Student: The target is the haemolysin-type calcium binding-related domain-containing protein from Photorhabdus, possibly just one domain of it: MAKLSVINNIINETEDSIHIVQGEENDKLHTLKRNSELKVSVRIPWIGNQDEGHKAIRITISSYDNTIWLFQDYHRPANQDQIKYYEGEEFNYQNAINVPGRSKGGGDKTLYFKEEKGKTVFRFL

The starting nanobody, numbered sequentially along its chain, is: QVQLVESGGGLVQAGGSLRLSCAASGFTISSYDAYWYRQAPGKEREWVAAIVLKTGNTEYADSVKGRFTISRDNAKNTVYLQMNSLKPEDTAVYYCYVWYGKRYWGQGTQVTVSA

Predicted starting complex, target first:
């Protein structure tokens, strides 16, 4: 059984605006202005195939051209529940990669945005 | 192709109201998220309001909360920004954009609020 993962804090240490839409929660919207922090309770949806992309958390970073699709993959690796993302116009389950940082499934997560070499990057603390 | 055209800007006295429109063509907006941003002279572009076009869920920057209302008419493929109780500080070029996996911006519409 995949573990429950919840983003309970989001830290934005960048000049970008960050918008987060919870696809599985009737598209509930959170927005962080530049250089801000937000306490939240965002469950990371379990997704196991391409057909479930509507459940993904959609993250828009104002300096990015593409959407970040965030989810917990309960099929890869088997029995380890890894939190992954894909950056692109459409959700892509097969090409999603691990979120940098503490991305193993389970527990409370802090999602952290920072600037590195002129680009906004993100990770779990 | 995909186009966004803002309209409804103009000159208004402080305390007045304006309604901005962002008309979309080349796609159906109801599956996307939309935003209003603004840029005052000499300042960086800042976020104003957001709407999830499928559901109508909204959020606002603190500086405009209670005065501005973002809305949609999915049948007209259009997003609106109703701006009430306008202040000189609201003077800016207002931009809409729509997020369909990729960002699309409109050309902007000027709002000038005189004291």

Tutor: Every structure and effect we discuss comes from a computer prediction of the complex, and none has been measured.

Student: What does G101Y do in the nanobody's CDR3?

Tutor: It is predicted to weaken binding. Tyrosine puts a large ring where flexible glycine has no side chain, but the model cannot place the nanobody reliably with either residue, so no contact explains the drop.

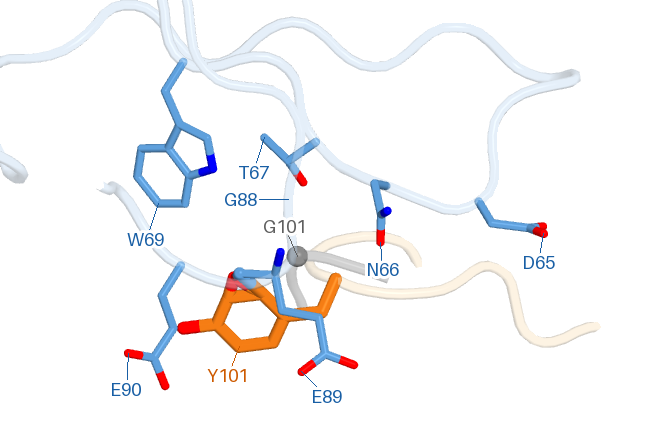
The G101Y swap near target Thr67, Trp69 and Glu89, with the old side chain gray, the new one orange and target residues blue. Throughout, dashed lines are the polar contacts of just the one model drawn; a bond that most other predictions lack is treated as absent in the text.

Student: What about Y35H, in CDR1?

Tutor: Computed binding goes down. Histidine is a smaller, more polar ring than tyrosine, though with the docking still uncertain I cannot tie that to any target residue.

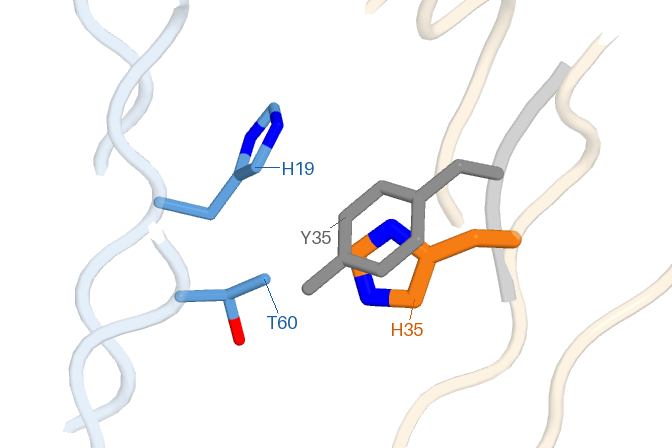
The Y35H swap with target His19 and Thr60.

Student: And D33F, in the same loop?

Tutor: That design is less likely to bind, by the model. It trades a short acid for a hydrophobic ring, and no dependable binding arrangement emerges.

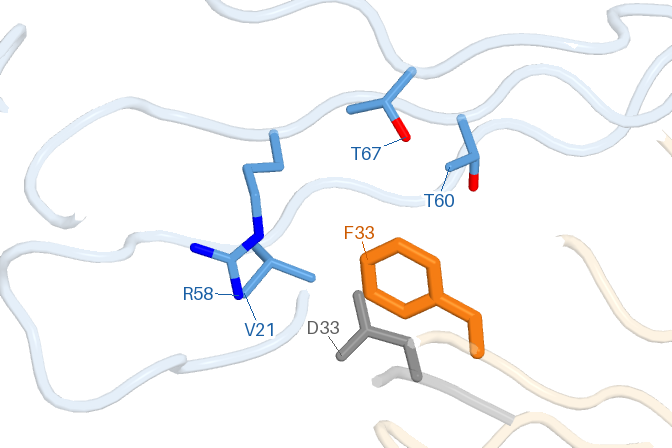
The D33F swap with target Val21, Arg58, Thr60 and Thr67.

Student: How does D33Y compare with the parent sequence?

Tutor: It is predicted to bind more weakly. Tyrosine offers a hydroxyl for hydrogen bonding, yet the nanobody's position remains unresolved. Both aromatic swaps remove a negative charge, which might matter, but there are no reliable contacts to check.

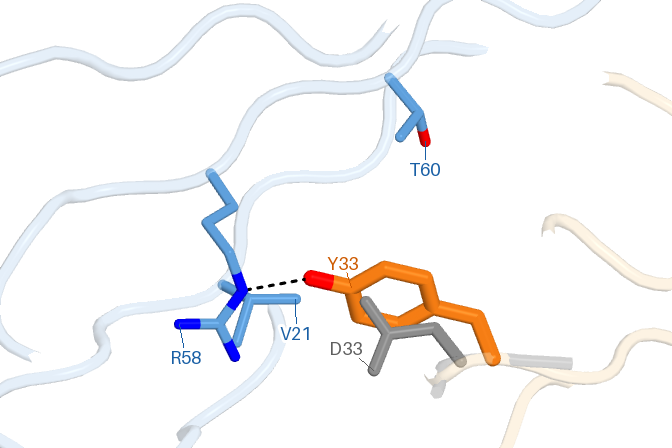
The D33Y swap with target Val21, Arg58 and Thr60.

Student: What happens with E59Y, in CDR2?

Tutor: The modelled interaction gets weaker. A flexible acid gives way to a bulky neutral ring. Neither version docks convincingly, so the cause is unclear.

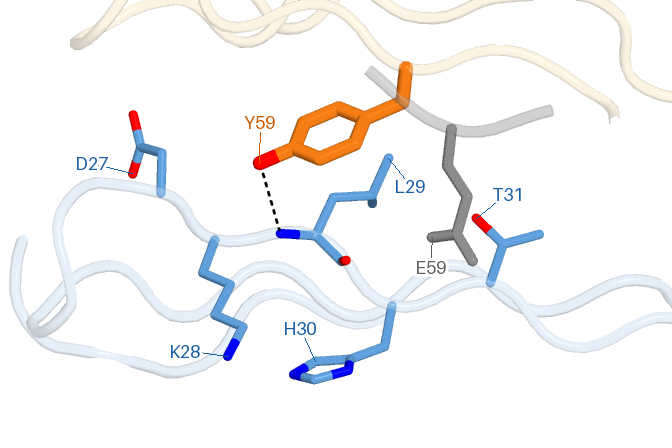
The E59Y swap with the target stretch from Asp27 to Thr31.

Student: And Y35Q?

Tutor: Predicted binding falls. Glutamine can form hydrogen bonds but lacks tyrosine's flat packing surface. There is again no trustworthy interface to interpret, and the starting sequence remains the parent.

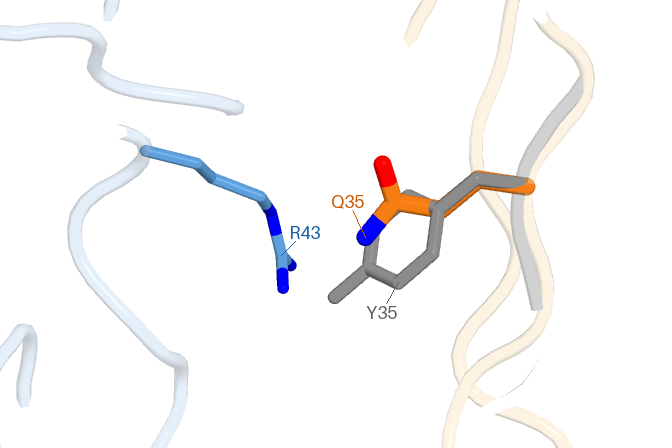
The Y35Q swap with target Arg43, the old binder laid onto the new pose.

Student: What does D33E do?

Tutor: It is predicted to bind far more tightly, and the model now settles on a pose. The binder's Glu33 forms a salt bridge with target Arg58 and rests against target Val21, both on strands. It also lies near target Asp27, a like charge.

Glutamate keeps aspartate's charge and adds a methylene group. I infer that this lets it reach the arginine, an attraction that neutral phenylalanine and tyrosine cannot match. D33E is carried into the new parent sequence.

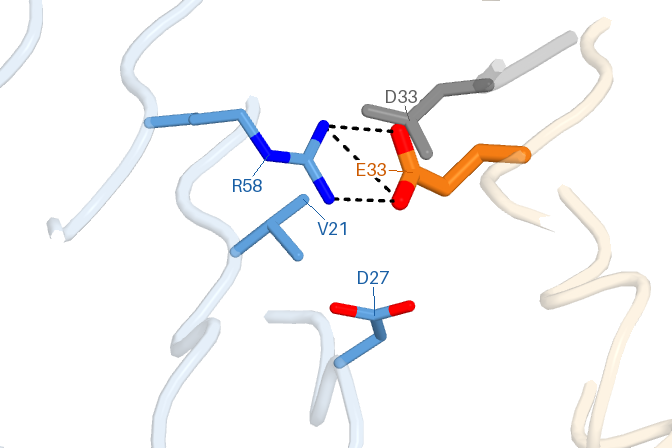
The D33E swap with target Val21, Asp27 and Arg58.

Student: What about Y32W, next door in CDR1?

Tutor: Computed binding drops sharply. In the parent, the binder's Tyr32 only grazes target Arg58, and with tryptophan the model loses its hold on the pose. The larger ring may disturb the loop that presents Glu33.

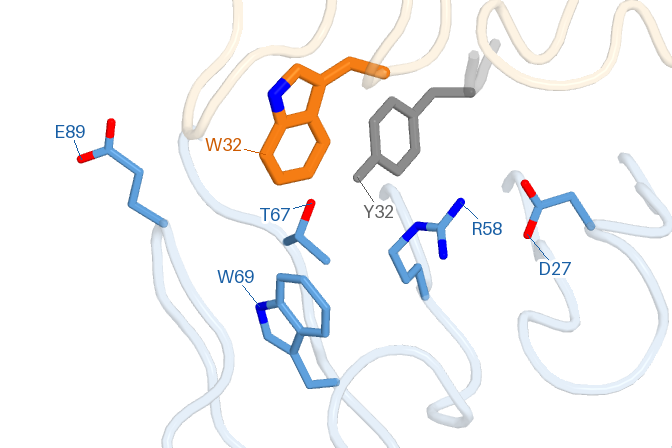
The Y32W swap with target Asp27, Arg58, Thr67, Trp69 and Glu89.

Student: And Y32F?

Tutor: It is predicted to weaken binding. Without the hydroxyl, the light touch on target Arg58 goes, and Phe32 has no consistent partner on the target. The binder's Val52 picks up packing against target Asp27, which does not appear to compensate.

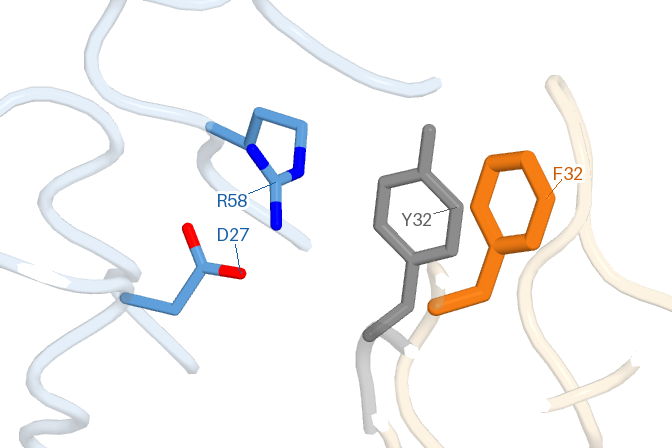
The Y32F swap with target Asp27 and Arg58.

Student: How does Y32L fare?

Tutor: The modelled interaction gets much weaker. Leucine removes the ring altogether, and the docking becomes uncertain. Phenylalanine, the closest match to tyrosine, costs the least of these swaps, so ring shape probably matters here, perhaps in supporting CDR1. Such a faint target contact hardly explains the losses by itself.

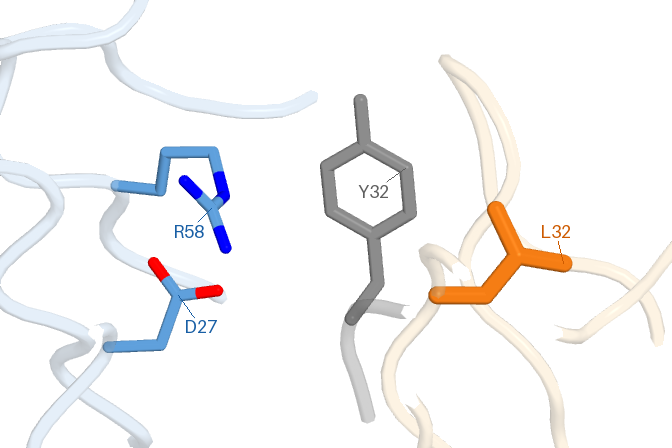
The Y32L swap with target Asp27 and Arg58.

Student: What does W99L do in CDR3?

Tutor: The design is less likely to bind, by the model. The binder's Trp99 lies against target Arg58, Thr67 and Trp69 and hydrogen bonds to Thr67. Leucine merely brushes target Thr60 and Thr67, and its side chain cannot hydrogen bond.

The binder also loses hydrogen bonds from Tyr97 to target Thr60 and from Arg103 to the backbone of target Ile61. Its Val52 and Thr55 gain packing on target Asp27 and Asn26, respectively. One like-charge pairing, binder Glu33 with target Asp27, gives way to another, binder Glu44 with target Glu15. The lost polar contacts may account for the decline.

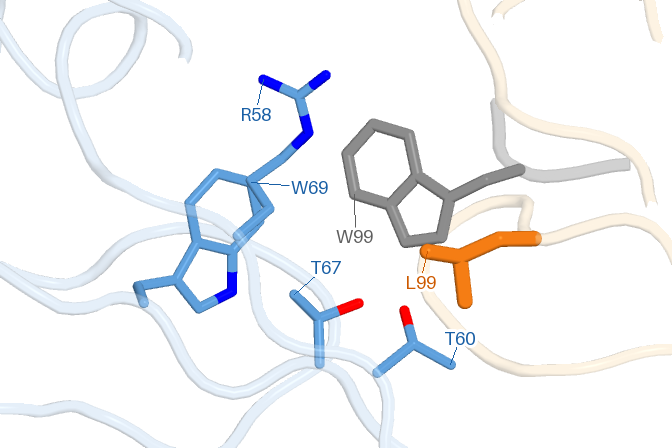
The W99L swap with target Arg58, Thr60, Thr67 and Trp69.

Student: And T55L, in CDR2?

Tutor: It is predicted to bind far more weakly. The binder's Thr55 just skims Asn26 in a target loop, and leucine leaves the complex without a reliable pose. A larger hydrophobic group may suit that polar edge poorly, although the old contact says little about why the effect is so big.

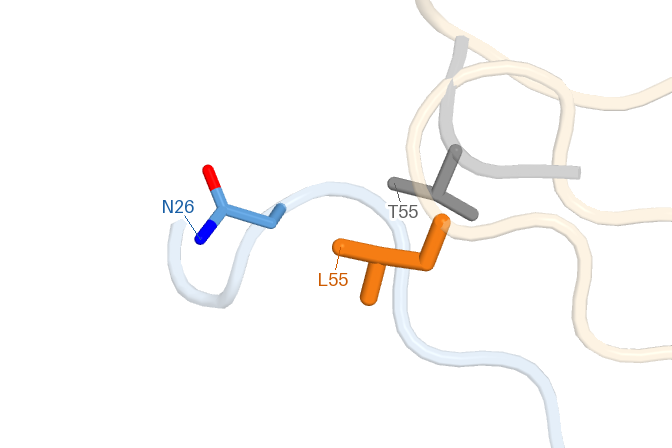
The T55L swap with target Asn26.

Student: What happens with Y35W?

Tutor: Computed binding goes down steeply. The binder's Tyr35 packs against His19 on a target strand, while tryptophan yields no dependable docking. Histidine and glutamine also fare worse here in the starting sequence, so the site may need tyrosine's particular size and shape.

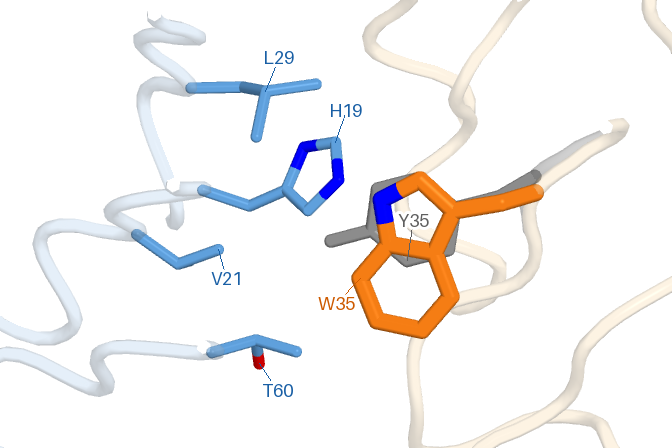
The Y35W swap with target His19, Val21, Leu29 and Thr60.

Student: What about E59N?

Tutor: It is predicted to weaken binding greatly. The binder's Glu59 lies along target Leu29 and His30 and hydrogen bonds to both the backbone and side chain of target Thr31. With the shorter, neutral asparagine, the pose is no longer clear. Since tyrosine also loses ground here, I suspect this strand calls for glutamate's combination of reach and hydrogen-bond acceptors.

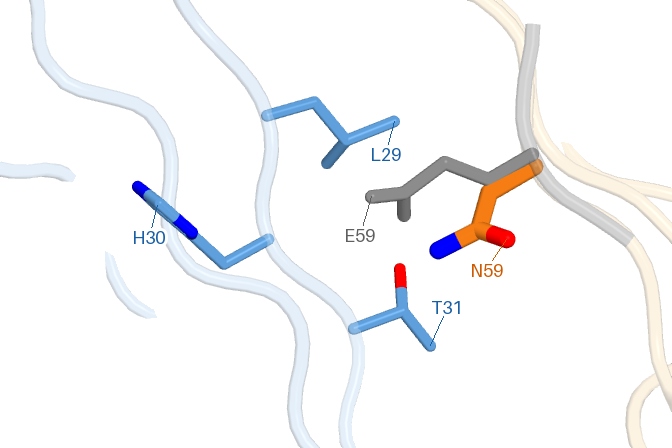
The E59N swap with target Leu29, His30 and Thr31.

Student: And W99S?

Tutor: This design is predicted to bind more tightly. Serine gives up tryptophan's contacts with target Arg58, Thr67 and Trp69 and instead hydrogen bonds to target Thr60, while the binder's Tyr97 loses its bond to that residue. In CDR2, Val52 and Thr55 now pack against target Asp27, and Asn57 bonds to the backbone of target Asn26. The binder's Glu33 is no longer close to Asp27.

Student: How does that square with leucine at the same position?

Tutor: Removing bulk cannot be the whole story, nor can easing the repulsion at target Asp27, since leucine does both. A small polar residue may let the nanobody settle differently while still offering a hydrogen bond. The parent sequence becomes D33E/W99S.

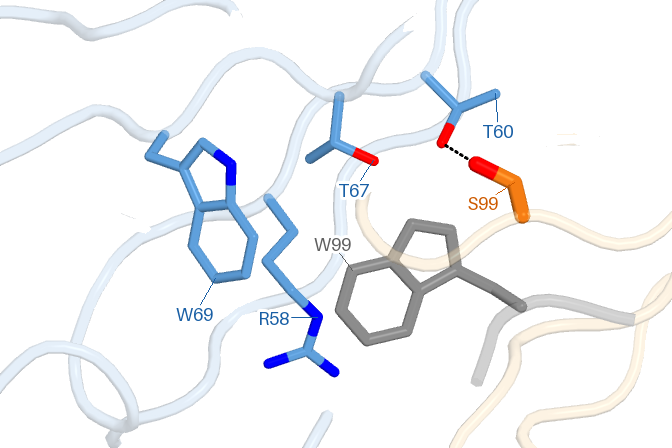
The W99S swap with target Arg58, Thr60, Thr67 and Trp69.

Student: What does N57Q do in CDR2?

Tutor: The modelled interaction gets stronger. The binder's Asn57 hydrogen bonds to the backbone of target Asn26 and Asp27. The longer glutamine bonds to the backbone of target Leu29 instead and packs against that residue. Salt bridges also show up from binder Lys54 to target Asp27 and from binder Asp62 to target Lys33.

In exchange, the binder's Val52 and Thr55 leave target Asp27, Ser99 loses its bond to target Thr60, and Glu33 is near Asp27 again. The extra reach seems to allow a better overall fit, though no single contact can take the credit. N57Q joins the parent sequence.

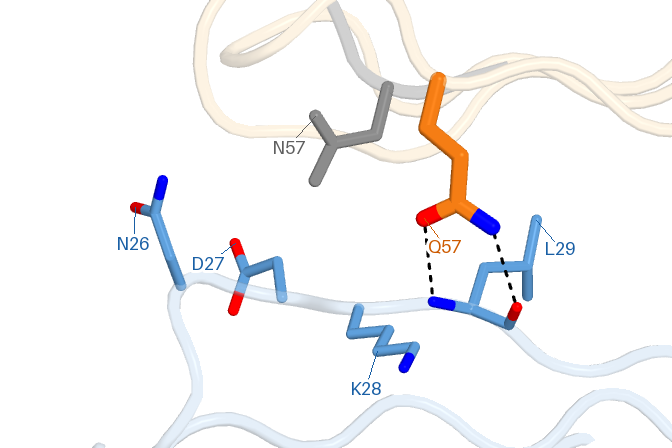
The N57Q swap with target Asn26, Asp27, Lys28 and Leu29.

Student: And K102R, in CDR3?

Tutor: Computed binding is essentially unchanged. The binder's Lys102 packs against Glu89 in a target loop, and arginine keeps that contact while adding a salt bridge. Exposed ion pairs often gain little once the cost of shedding water is paid, which may apply here. The parent keeps lysine.

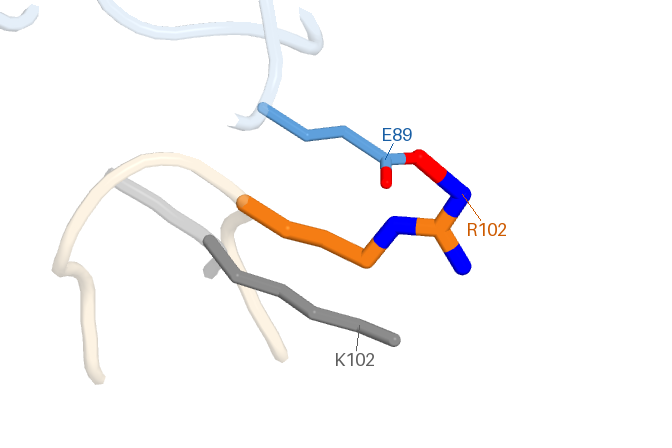
The K102R swap with target Glu89.

Student: Which design comes out best overall?

Tutor: D33E/W99S/N57Q, which has a confidently modelled interface and is predicted to bind far more tightly than the start: QVQLVESGGGLVQAGGSLRLSCAASGFTISSYEAYWYRQAPGKEREWVAAIVLKTGQTEYADSVKGRFTISRDNAKNTVYLQMNSLKPEDTAVYYCYVSYGKRYWGQGTQVTVSA

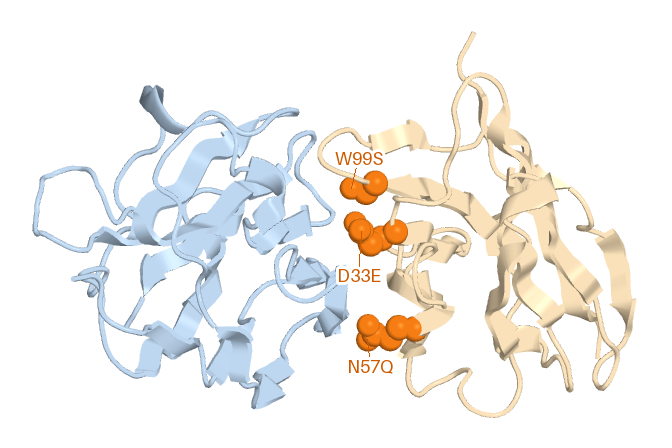
The whole final complex, with the target pale blue, the binder pale orange and the side chains that differ from the start as orange spheres.

Student: So what does this target want from a binder?

Tutor: The predictions favor a binder that covers its strands with polar side chains of suitable length and well-fitted rings. Binder position 33 needs an acid long enough to reach target Arg58. Along target Leu29 to Thr31, the model prefers glutamine at binder position 57 and glutamate at 59, both able to pack and to hydrogen bond to the backbone. Tyrosine is favored at binder position 35, against target His19, and at 32. At 99, serine does best of the residues tried, even though it keeps no steady target contact in the final design.

Other modelled contacts are not tested by swaps. The binder's framework Tyr37 and Trp47 also meet target His19, its Tyr100 rests on target Arg58, and its Lys54 and Asp62 pair with target Asp27 and Lys33.

The predictions argue against aromatic rings at binder positions 33 and 59, asparagine at 59, leucine at 55 or 99, and replacing Tyr32 or Tyr35. Gly101, whose backbone bonds to target Thr67, also seems best left alone. Lysine and arginine serve about equally at binder position 102, so an extra salt bridge does not by itself promise tighter computed binding.